A glutamate just short of the C-terminus stood out on the target, a VOC domain-containing protein from Verrucomicrobiae: in the starting model, the CDR2 loop of a nanobody gathered around it with both side chains and backbone. All structures and outcomes here were computed rather than measured, so each verdict is a prediction.

Target sequence: MQEFNHVGIPTTFEREGETYLEDAKLYITDFANHPYKIEWLRFEEDSPMPEILKTTAHVAYMVDDLEKAMEGKQTLLEPFEPMEGLRVAFILDDGAPVEFMQEI

Starting nanobody: QVQLVESGGGLVQAGGSLRLSCAASGRTIKFYIMGWFRQAPGKEREFVAAISMRGKRTYYADSVKGRFTISRDNAKNTVYLQMNSLKPEDTAVYYCAALSLEYLSPYEPSSYNYWGQGTQVTVSS

Computed backbone of the complex, before any changes:
Amino acid sequence: MQEFNHVGIPTTFEREGETYLEDAKLYITDFANHPYKIEWLRFEEDSPMPEILKTTAHVAYMVDDLEKAMEGKQTLLEPFEPMEGLRVAFILDDGAPVEFMQEI
Amino acid sequence: QVQLVESGGGLVQAGGSLRLSCAASGRTIKFYIMGWFRQAPGKEREFVAAISMRGKRTYYADSVKGRFTISRDNAKNTVYLQMNSLKPEDTAVYYCAALSLEYLSPYEPSSYNYWGQGTQVTVSS
Repeated sequence: MQEFNHVGIPTTFEREGETYLEDAKLYITDFANHPYKIEWLRFEEDSPMPEILKTTAHVAYMVDDLEKAMEGKQTLLEPFEPMEGLRVAFILDDGAPVEFMQEI
Repeated sequence: QVQLVESGGGLVQAGGSLRLSCAASGRTIKFYIMGWFRQAPGKEREFVAAISMRGKRTYYADSVKGRFTISRDNAKNTVYLQMNSLKPEDTAVYYCAALSLEYLSPYEPSSYNYWGQGTQVTVSS
């Protein structure tokens, strides 16, 4: 089952309420409190994240089975654990980045 | 903006039980990792428990494992902390907190964006 979580939109514009993610060299905003669930993403120049994510919006979904959600799709980022208890991966669907998130 | 209100605190004898509730309003909690923290007089605020957005993962401080249970009911927009086998050292103000960002540590108070005002739990010997 897939459940919409947020839309990540890259920006160069600083906003109030940004939180810095040191490992990704990226400032993010509180999508849960946004009426349209937008997470603004302000990347530092040397962020290790793929370039397409720095320039293109992505949609994120919670899924029950990450490998099943990725099946037959072009992988952008292989599964990783950004925090304890959460697995995340990114795919490209006809060039559009999509994020899948699985609680474990 | 999400607002959090704790309830269920009080005075209880050692070995007893209490159930804390955290009622949320303004936003649905289904998009938040939810946590409980506590602060005793003269001490730093410390992590107690947290629960993932869908509730599939729970996190506990070692000092409360096996005695406390965190749960959530997203339909009622409420988070609970069932506290069993209470000890005098559990005496503290208990705070509910919400973490909107999935890439931050659920154990750290600095990860949490929104906080309730707290409810007092006092465990007498």

Each round mutated the template, meaning the best binder so far. Numbering runs sequentially along each chain, not by an antibody scheme, and residues are the binder's unless assigned to the target.

## Round 1: Arg54Ser/Glu102Tyr

Arg54 in CDR2 formed salt bridges with target Glu3 and Asp64, while Glu102 in CDR3 lay against target Leu86 and Met101, near the like charges of target Glu39 and Glu99. The mutations were predicted to weaken binding greatly. No reliable pose emerged, so lost charge pairing and crowding by tyrosine remained only possible explanations.

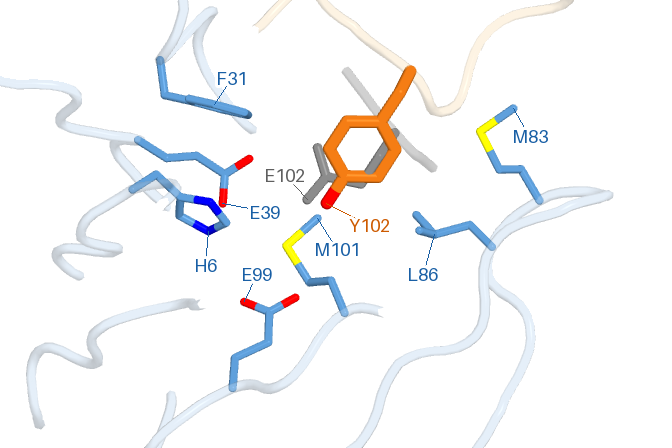
Glu102Tyr, with the old side chain gray, the new one orange, and target residues including Glu39, Leu86, Glu99 and Met101 blue. Only one of the repeated predictions is pictured each time, with dashes for its possible hydrogen bonds; some don't hold up in repeat predictions, and the text doesn't count them.

## Round 2: Arg27Asn/Leu101Asn

Arg27 in CDR1 hydrogen-bonded to target Asn33, and Leu101 in CDR3 touched target Thr19 and Ile28. With both replaced, predicted affinity increased, and this design became the template. Asn27 bonded to the backbone of target Ala32, and Asn101 still touched target Ile28. A small polar residue may suit the acidic surroundings of position 101, though neither mutation was tested alone.

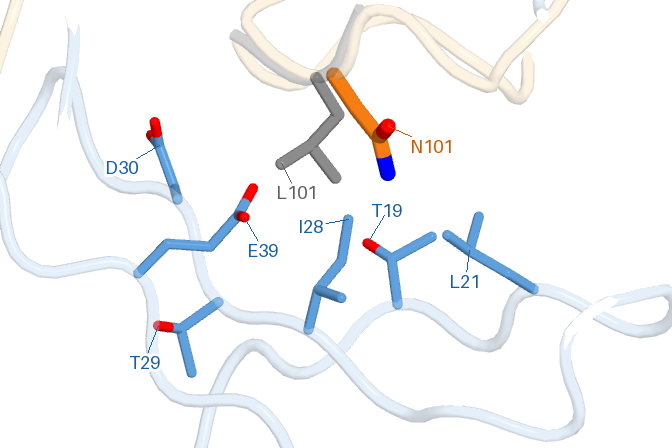
Leu101Asn among target Thr19, Ile28, Asp30 and Glu39.

## Round 3: Ser52Thr

Ser52 in CDR2 sat against target Glu103 and hydrogen-bonded to it. With threonine there, the binder was expected to bind much less strongly. The complex could not be modelled with confidence. Threonine keeps the hydroxyl but adds a methyl group, which suggests that space was tight.

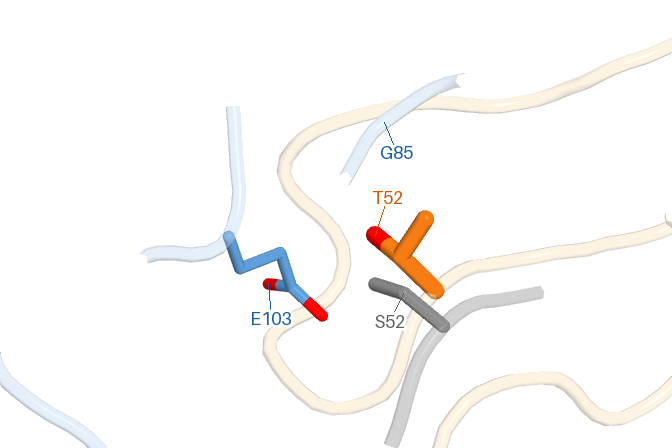
Ser52Thr beside target Gly85 and Glu103.

## Round 4: Tyr59Phe/Ser100Thr

Tyr59 in CDR2 rested on target Glu84 and bonded to its backbone, while Ser100 in CDR3 bonded to target Asp30. The pair was a large predicted loss for binding. No dependable structure resulted. Either the missing tyrosine hydroxyl or the added branch at position 100 could have been responsible.

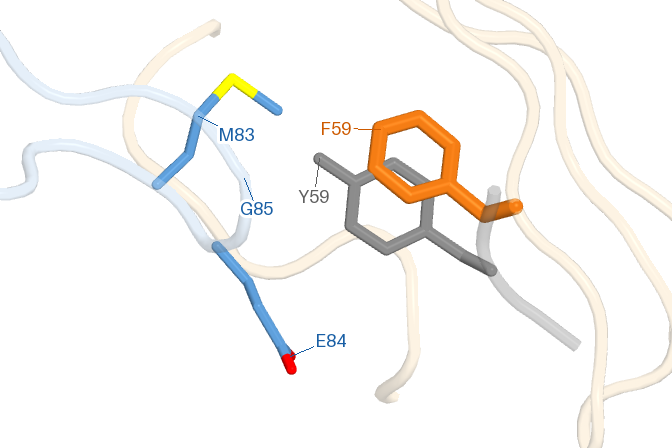
Tyr59Phe beside target Met83, Glu84 and Gly85.

## Round 5: Tyr59Lys

This round changed only Tyr59, the partner of target Glu84. Following the mutation, the binder was predicted to bind far less tightly, and its placement became uncertain. Lysine might seem a natural match for glutamate, but a flexible charged chain apparently could not replace a rigid ring bearing a hydroxyl.

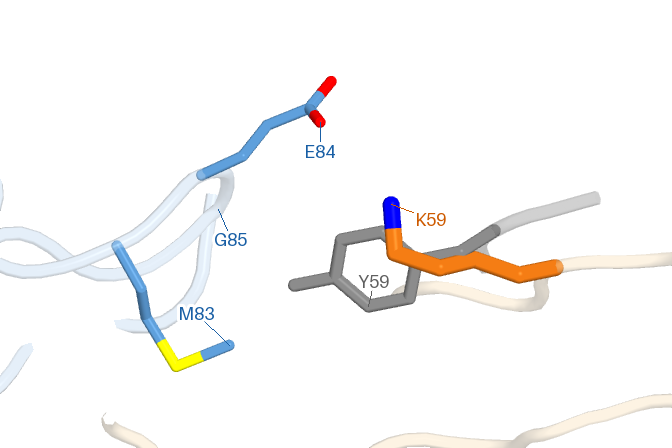
Tyr59Lys with target Met83, Glu84 and Gly85.

## Round 6: Arg57Leu

Arg57 in CDR2 made a salt bridge with target Glu84, touched target Gly85 and bonded to the backbone of target Ile104. Leucine strengthened predicted binding and was carried forward. It nestled against target Gly85, Leu86 and Glu103. Compact nonpolar packing was probably worth more here than a salt bridge that had to compete with water.

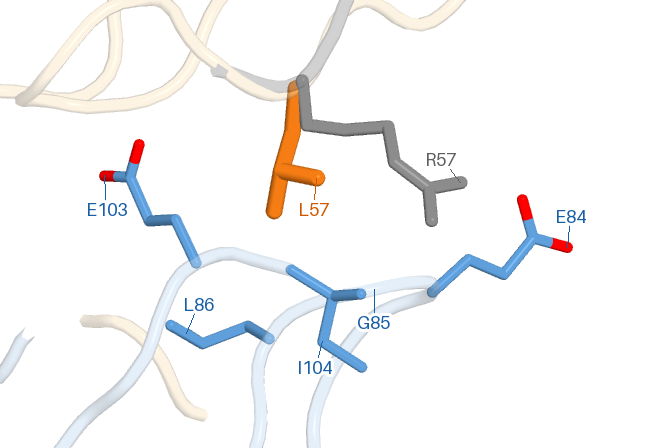
Arg57Leu among target Glu84, Gly85, Leu86, Glu103 and Ile104.

## Round 7: Ser52Thr

The same mutation recurred in the Leu57 template, where Ser52 still bonded to target Glu103. Computed affinity decreased sharply, again without a trustworthy pose. The repeat supported the idea that this position had little room for branching.

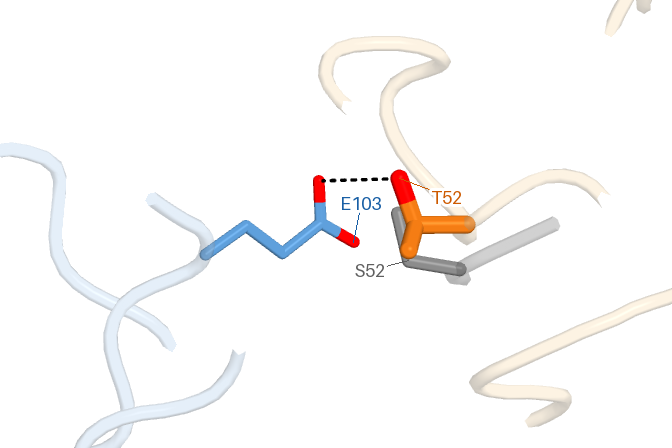
Ser52Thr next to target Glu103.

## Round 8: Tyr32Ile/Tyr103Lys

Tyr32 in CDR1 touched target Ala32. Tyr103 in CDR3 lay against target Leu21, Phe80 and Pro82 and hydrogen-bonded to target Glu99. So mutated, the binder was expected to bind much less strongly. No convincing complex formed in the model. Lysine would plausibly fill that nonpolar patch poorly, but its effect could not be separated from that of Ile32.

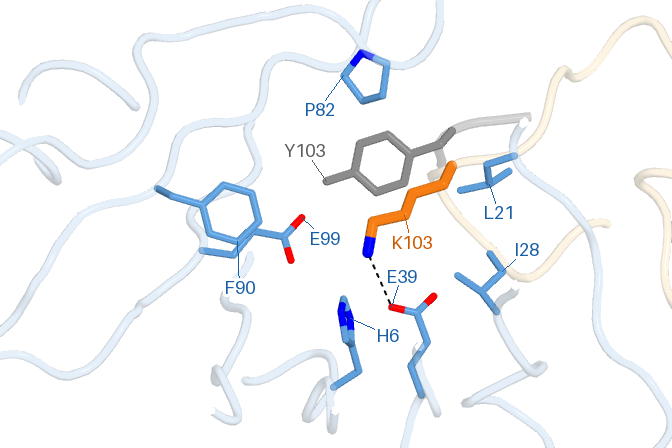
Tyr103Lys among target Leu21, Glu39, Pro82 and Glu99.

## Round 9: Tyr59Arg/Tyr114His

Tyr59 contacted target Glu84, and Tyr114 in CDR3 contacted target Asp30, each through packing and hydrogen bonding. Replacing them was a large loss for modelled binding. The new residues kept the hydrogen bonds but not the packing, and Lys56 lost its bonds to target Glu103. A loosened CDR2 may have outweighed new contacts with target Asp30 and Asn33.

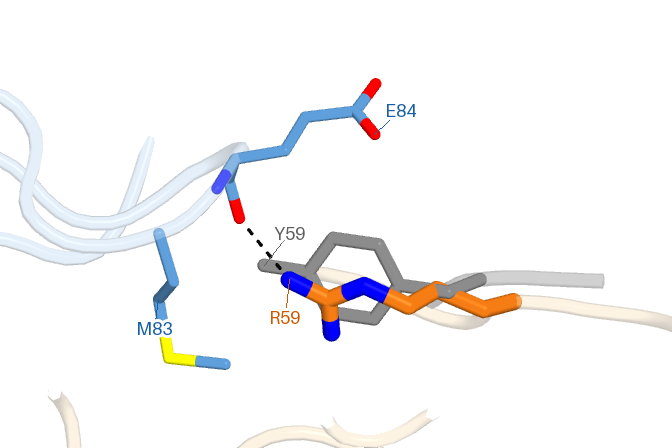
Tyr59Arg beside target Met83 and Glu84.

## Round 10: Glu102Pro

Glu102 touched target Leu86 and Met101, close to the negative charge of target Glu99. After the change to proline, the binder was predicted to bind far less tightly. The like-charge pairing disappeared, but so did contact with target Met101. Proline also restricts the backbone and may have strained CDR3.

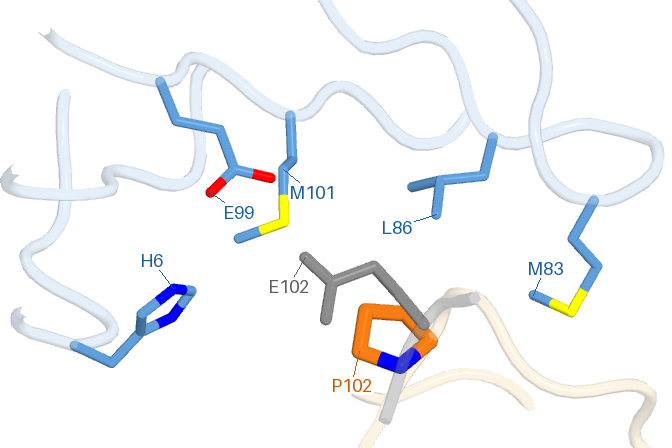
Glu102Pro with target Leu86, Glu99 and Met101.

## Round 11: Tyr32Phe

Tyr32 rested on target Ala32. Removing its hydroxyl weakened predicted binding. Phe32 touched target Ala32 and Asn33, and nearby hydrogen bonds to the latter rearranged, with more gained than lost. The contacts did not explain the result.

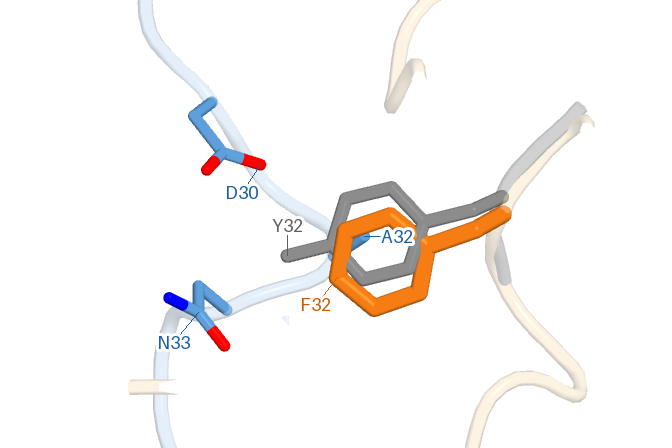
Tyr32Phe near target Asp30, Ala32 and Asn33.

## Round 12: Arg54His/Tyr107Leu

Arg54 paired with target Glu3 and Asp64, whereas Tyr107 in CDR3 only grazed target Glu84. With these mutations, predicted affinity decreased. His54 hydrogen-bonded to target Glu3 but formed no salt bridges, and Leu107 made no lasting contact. Losing the positive charge seemed the likelier cause, since histidine is mostly neutral.

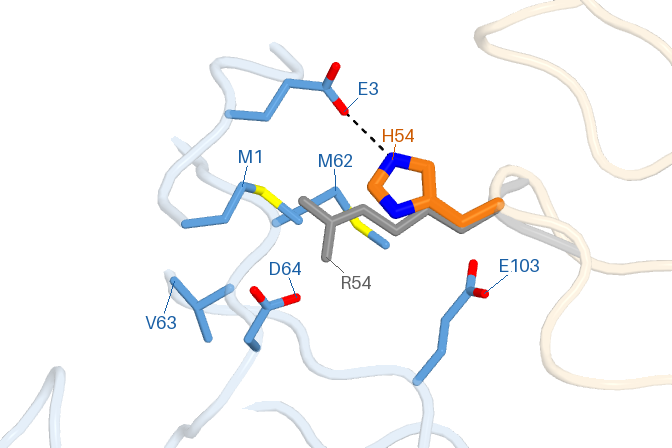
Arg54His among target Glu3, Met62, Asp64 and Glu103.

## Round 13: Pro106Leu/Tyr114Arg

In CDR3, Pro106 touched target Met83, and Tyr114 bonded to target Asp30. With both mutated, the binder was expected to bind more strongly, and it became the template. Leu106 stayed on target Met83, while Arg114 had no consistent partner, and Tyr32 and Asn113 engaged target Asp30 instead. Either a better fit against methionine or this rearrangement could have supplied the gain.

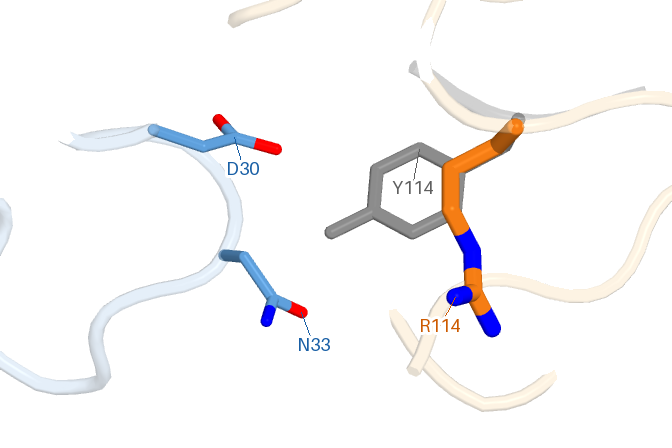
Tyr114Arg near target Asp30 and Asn33.

## Round 14: Asn27Leu/Glu102Asp

Asn27 bonded to the backbone of target Ala32, and Glu102 touched target Leu86 near target Glu99. The pair was a predicted loss for binding. Leu27 made no stable contact, while Asp102 kept the packing and avoided the like charge. The lost hydrogen bond may have mattered, as may the shorter reach of aspartate.

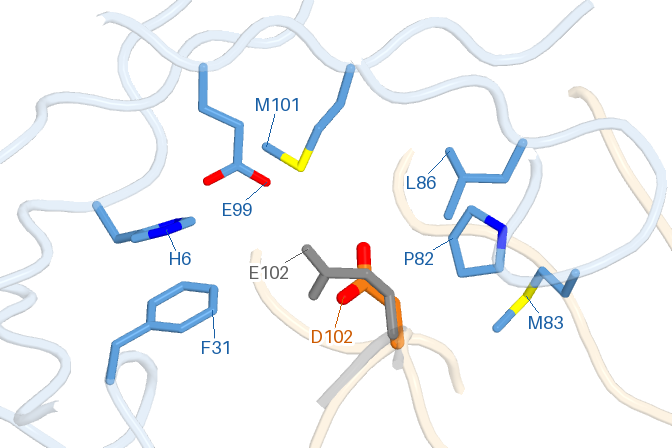
Glu102Asp with target Leu86, Glu99 and Met101.

## Round 15: Leu57Arg/Leu104Val

Leu57 lay against target Gly85, Leu86 and Glu103, and Leu104 in CDR3 against target Thr19 and Leu21. Following the mutations, the binder was predicted to bind less tightly. Arg57 regained its salt bridge with target Glu84 but left target Leu86, and Val104 merely brushed target Thr19 and Met83. Poorer nonpolar packing was the likely cost, consistent with round 6.

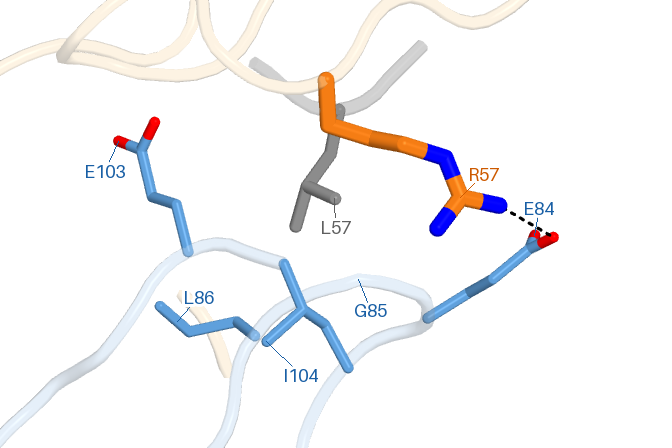
Leu57Arg among target Glu84, Gly85, Leu86 and Glu103.

## Round 16: Arg54Asn/Lys56His

Arg54 and Lys56 both held target Glu103, and Arg54 also reached target Glu3, Met62 and Asp64. Replacing them greatly weakened computed binding. Asn54 retained only target Glu103, and His56 lost the bond to that residue's backbone. Stripping positive charge from a loop facing acidic residues probably explained the drop.

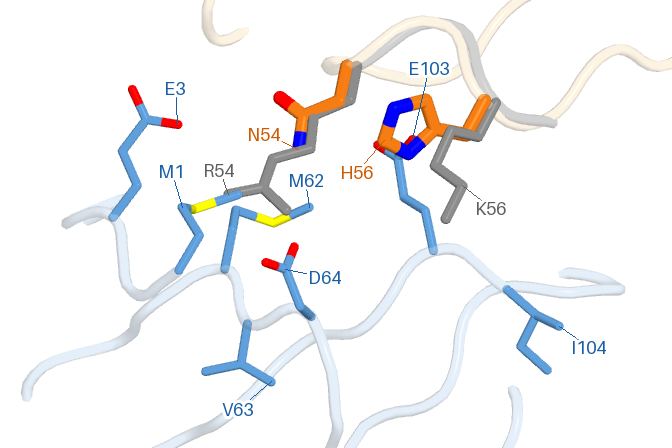
Arg54Asn/Lys56His with target Glu3, Met62, Asp64 and Glu103.

## Round 17: Lys56Asp/Tyr59Trp

Lys56 bonded to target Glu103, and Tyr59 to the backbone of target Glu84. With both changed, expected affinity decreased. Trp59 kept its hydrogen bond but shifted its packing to target Met83, while Asp56 set a negative charge beside target Glu103. Repulsion was a plausible cause, although the larger ring may have contributed.

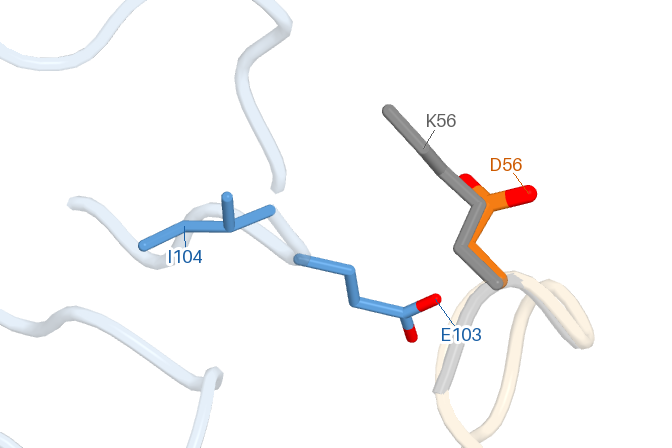
Lys56Asp beside target Glu103 and Ile104.

## Round 18: Lys30Asn/Leu57Tyr

Lys30 in CDR1 formed a salt bridge with target Glu3, and Leu57 touched target Gly85, Leu86 and Glu103. The mutated binder was predicted to bind much less strongly. Asn30 lost the bridge, Tyr57 traded target Leu86 and Glu103 for target Glu84, and Tyr32 and Asn113 released target Asp30. The damage therefore seemed spread across the interface.

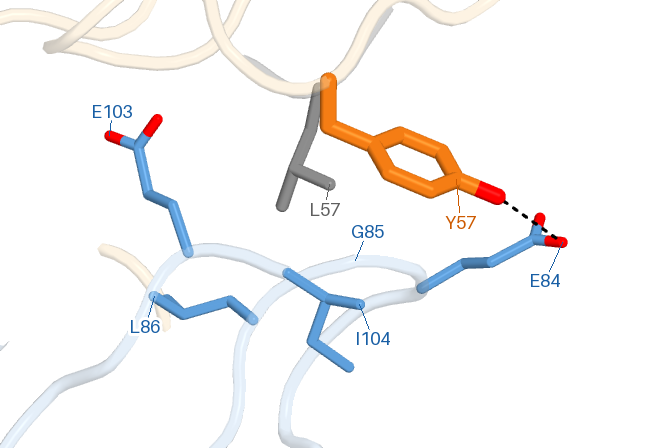
Leu57Tyr among target Glu84, Gly85, Leu86 and Glu103.

## Round 19: Lys30Ser/Leu57Thr

These mutations replaced the same lysine, paired with target Glu3, and the same leucine, seated by target Leu86. They were a large predicted loss for binding. Ser30 found no steady partner, Thr57 exchanged its packing for a bond to the backbone of target Ile104, and Leu106 left target Met83. Both the lost charge and the lost packing may have counted.

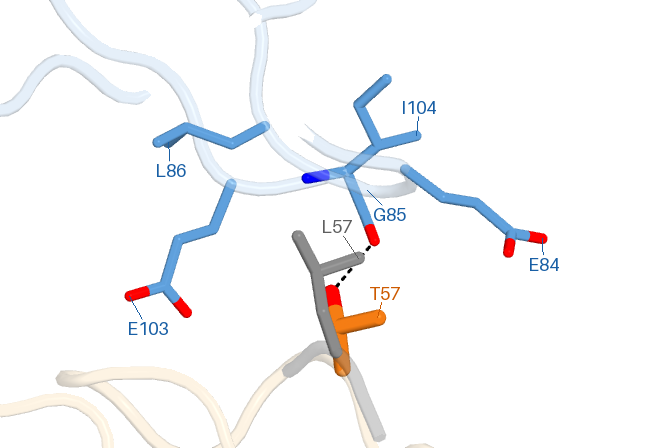
Leu57Thr with target Gly85, Leu86, Glu103 and Ile104.

## The resulting design

The best design was the template from round 13, carrying Arg27Asn/Arg57Leu/Leu101Asn/Pro106Leu/Tyr114Arg. It was predicted to bind far better than the starting nanobody, with a confidently modelled interface.

Final sequence: QVQLVESGGGLVQAGGSLRLSCAASGNTIKFYIMGWFRQAPGKEREFVAAISMRGKLTYYADSVKGRFTISRDNAKNTVYLQMNSLKPEDTAVYYCAALSNEYLSLYEPSSYNRWGQGTQVTVSS

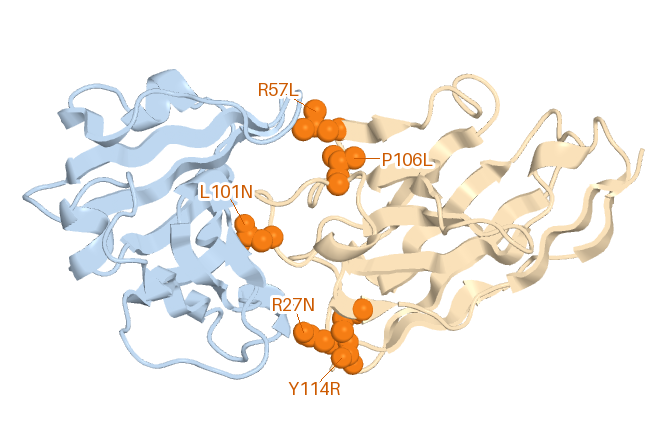
The whole final complex, with the target pale blue, the binder pale orange and the side chains that differ from the start as orange spheres.

## What this target wants from a binder

In CDR2, the predictions favored a small Ser52 against target Glu103, nonpolar Leu57 beside target Leu86, and the ring and hydroxyl of Tyr59 at target Glu84. They also favored positive side chains at positions 30, 54 and 56, facing target Glu3, Asp64 and Glu103, although that evidence came from paired mutations.

Elsewhere, single mutations supported Tyr32 over phenylalanine and Glu102 over proline. Paired ones pointed to polar asparagines at 27 and 101, aromatic Tyr103 against target Leu21, Phe80 and Pro82, and leucines at 104 and 106 against target Leu21 and Met83, with Leu106 accompanied by Arg114.

The predictions argued against branching at 52, removing positive charge opposite the acidic patch, replacing Tyr59, and trading the packing of Leu57 for polar contacts. Even relieving the apparent charge clash at Glu102 brought no predicted gain in any design tried.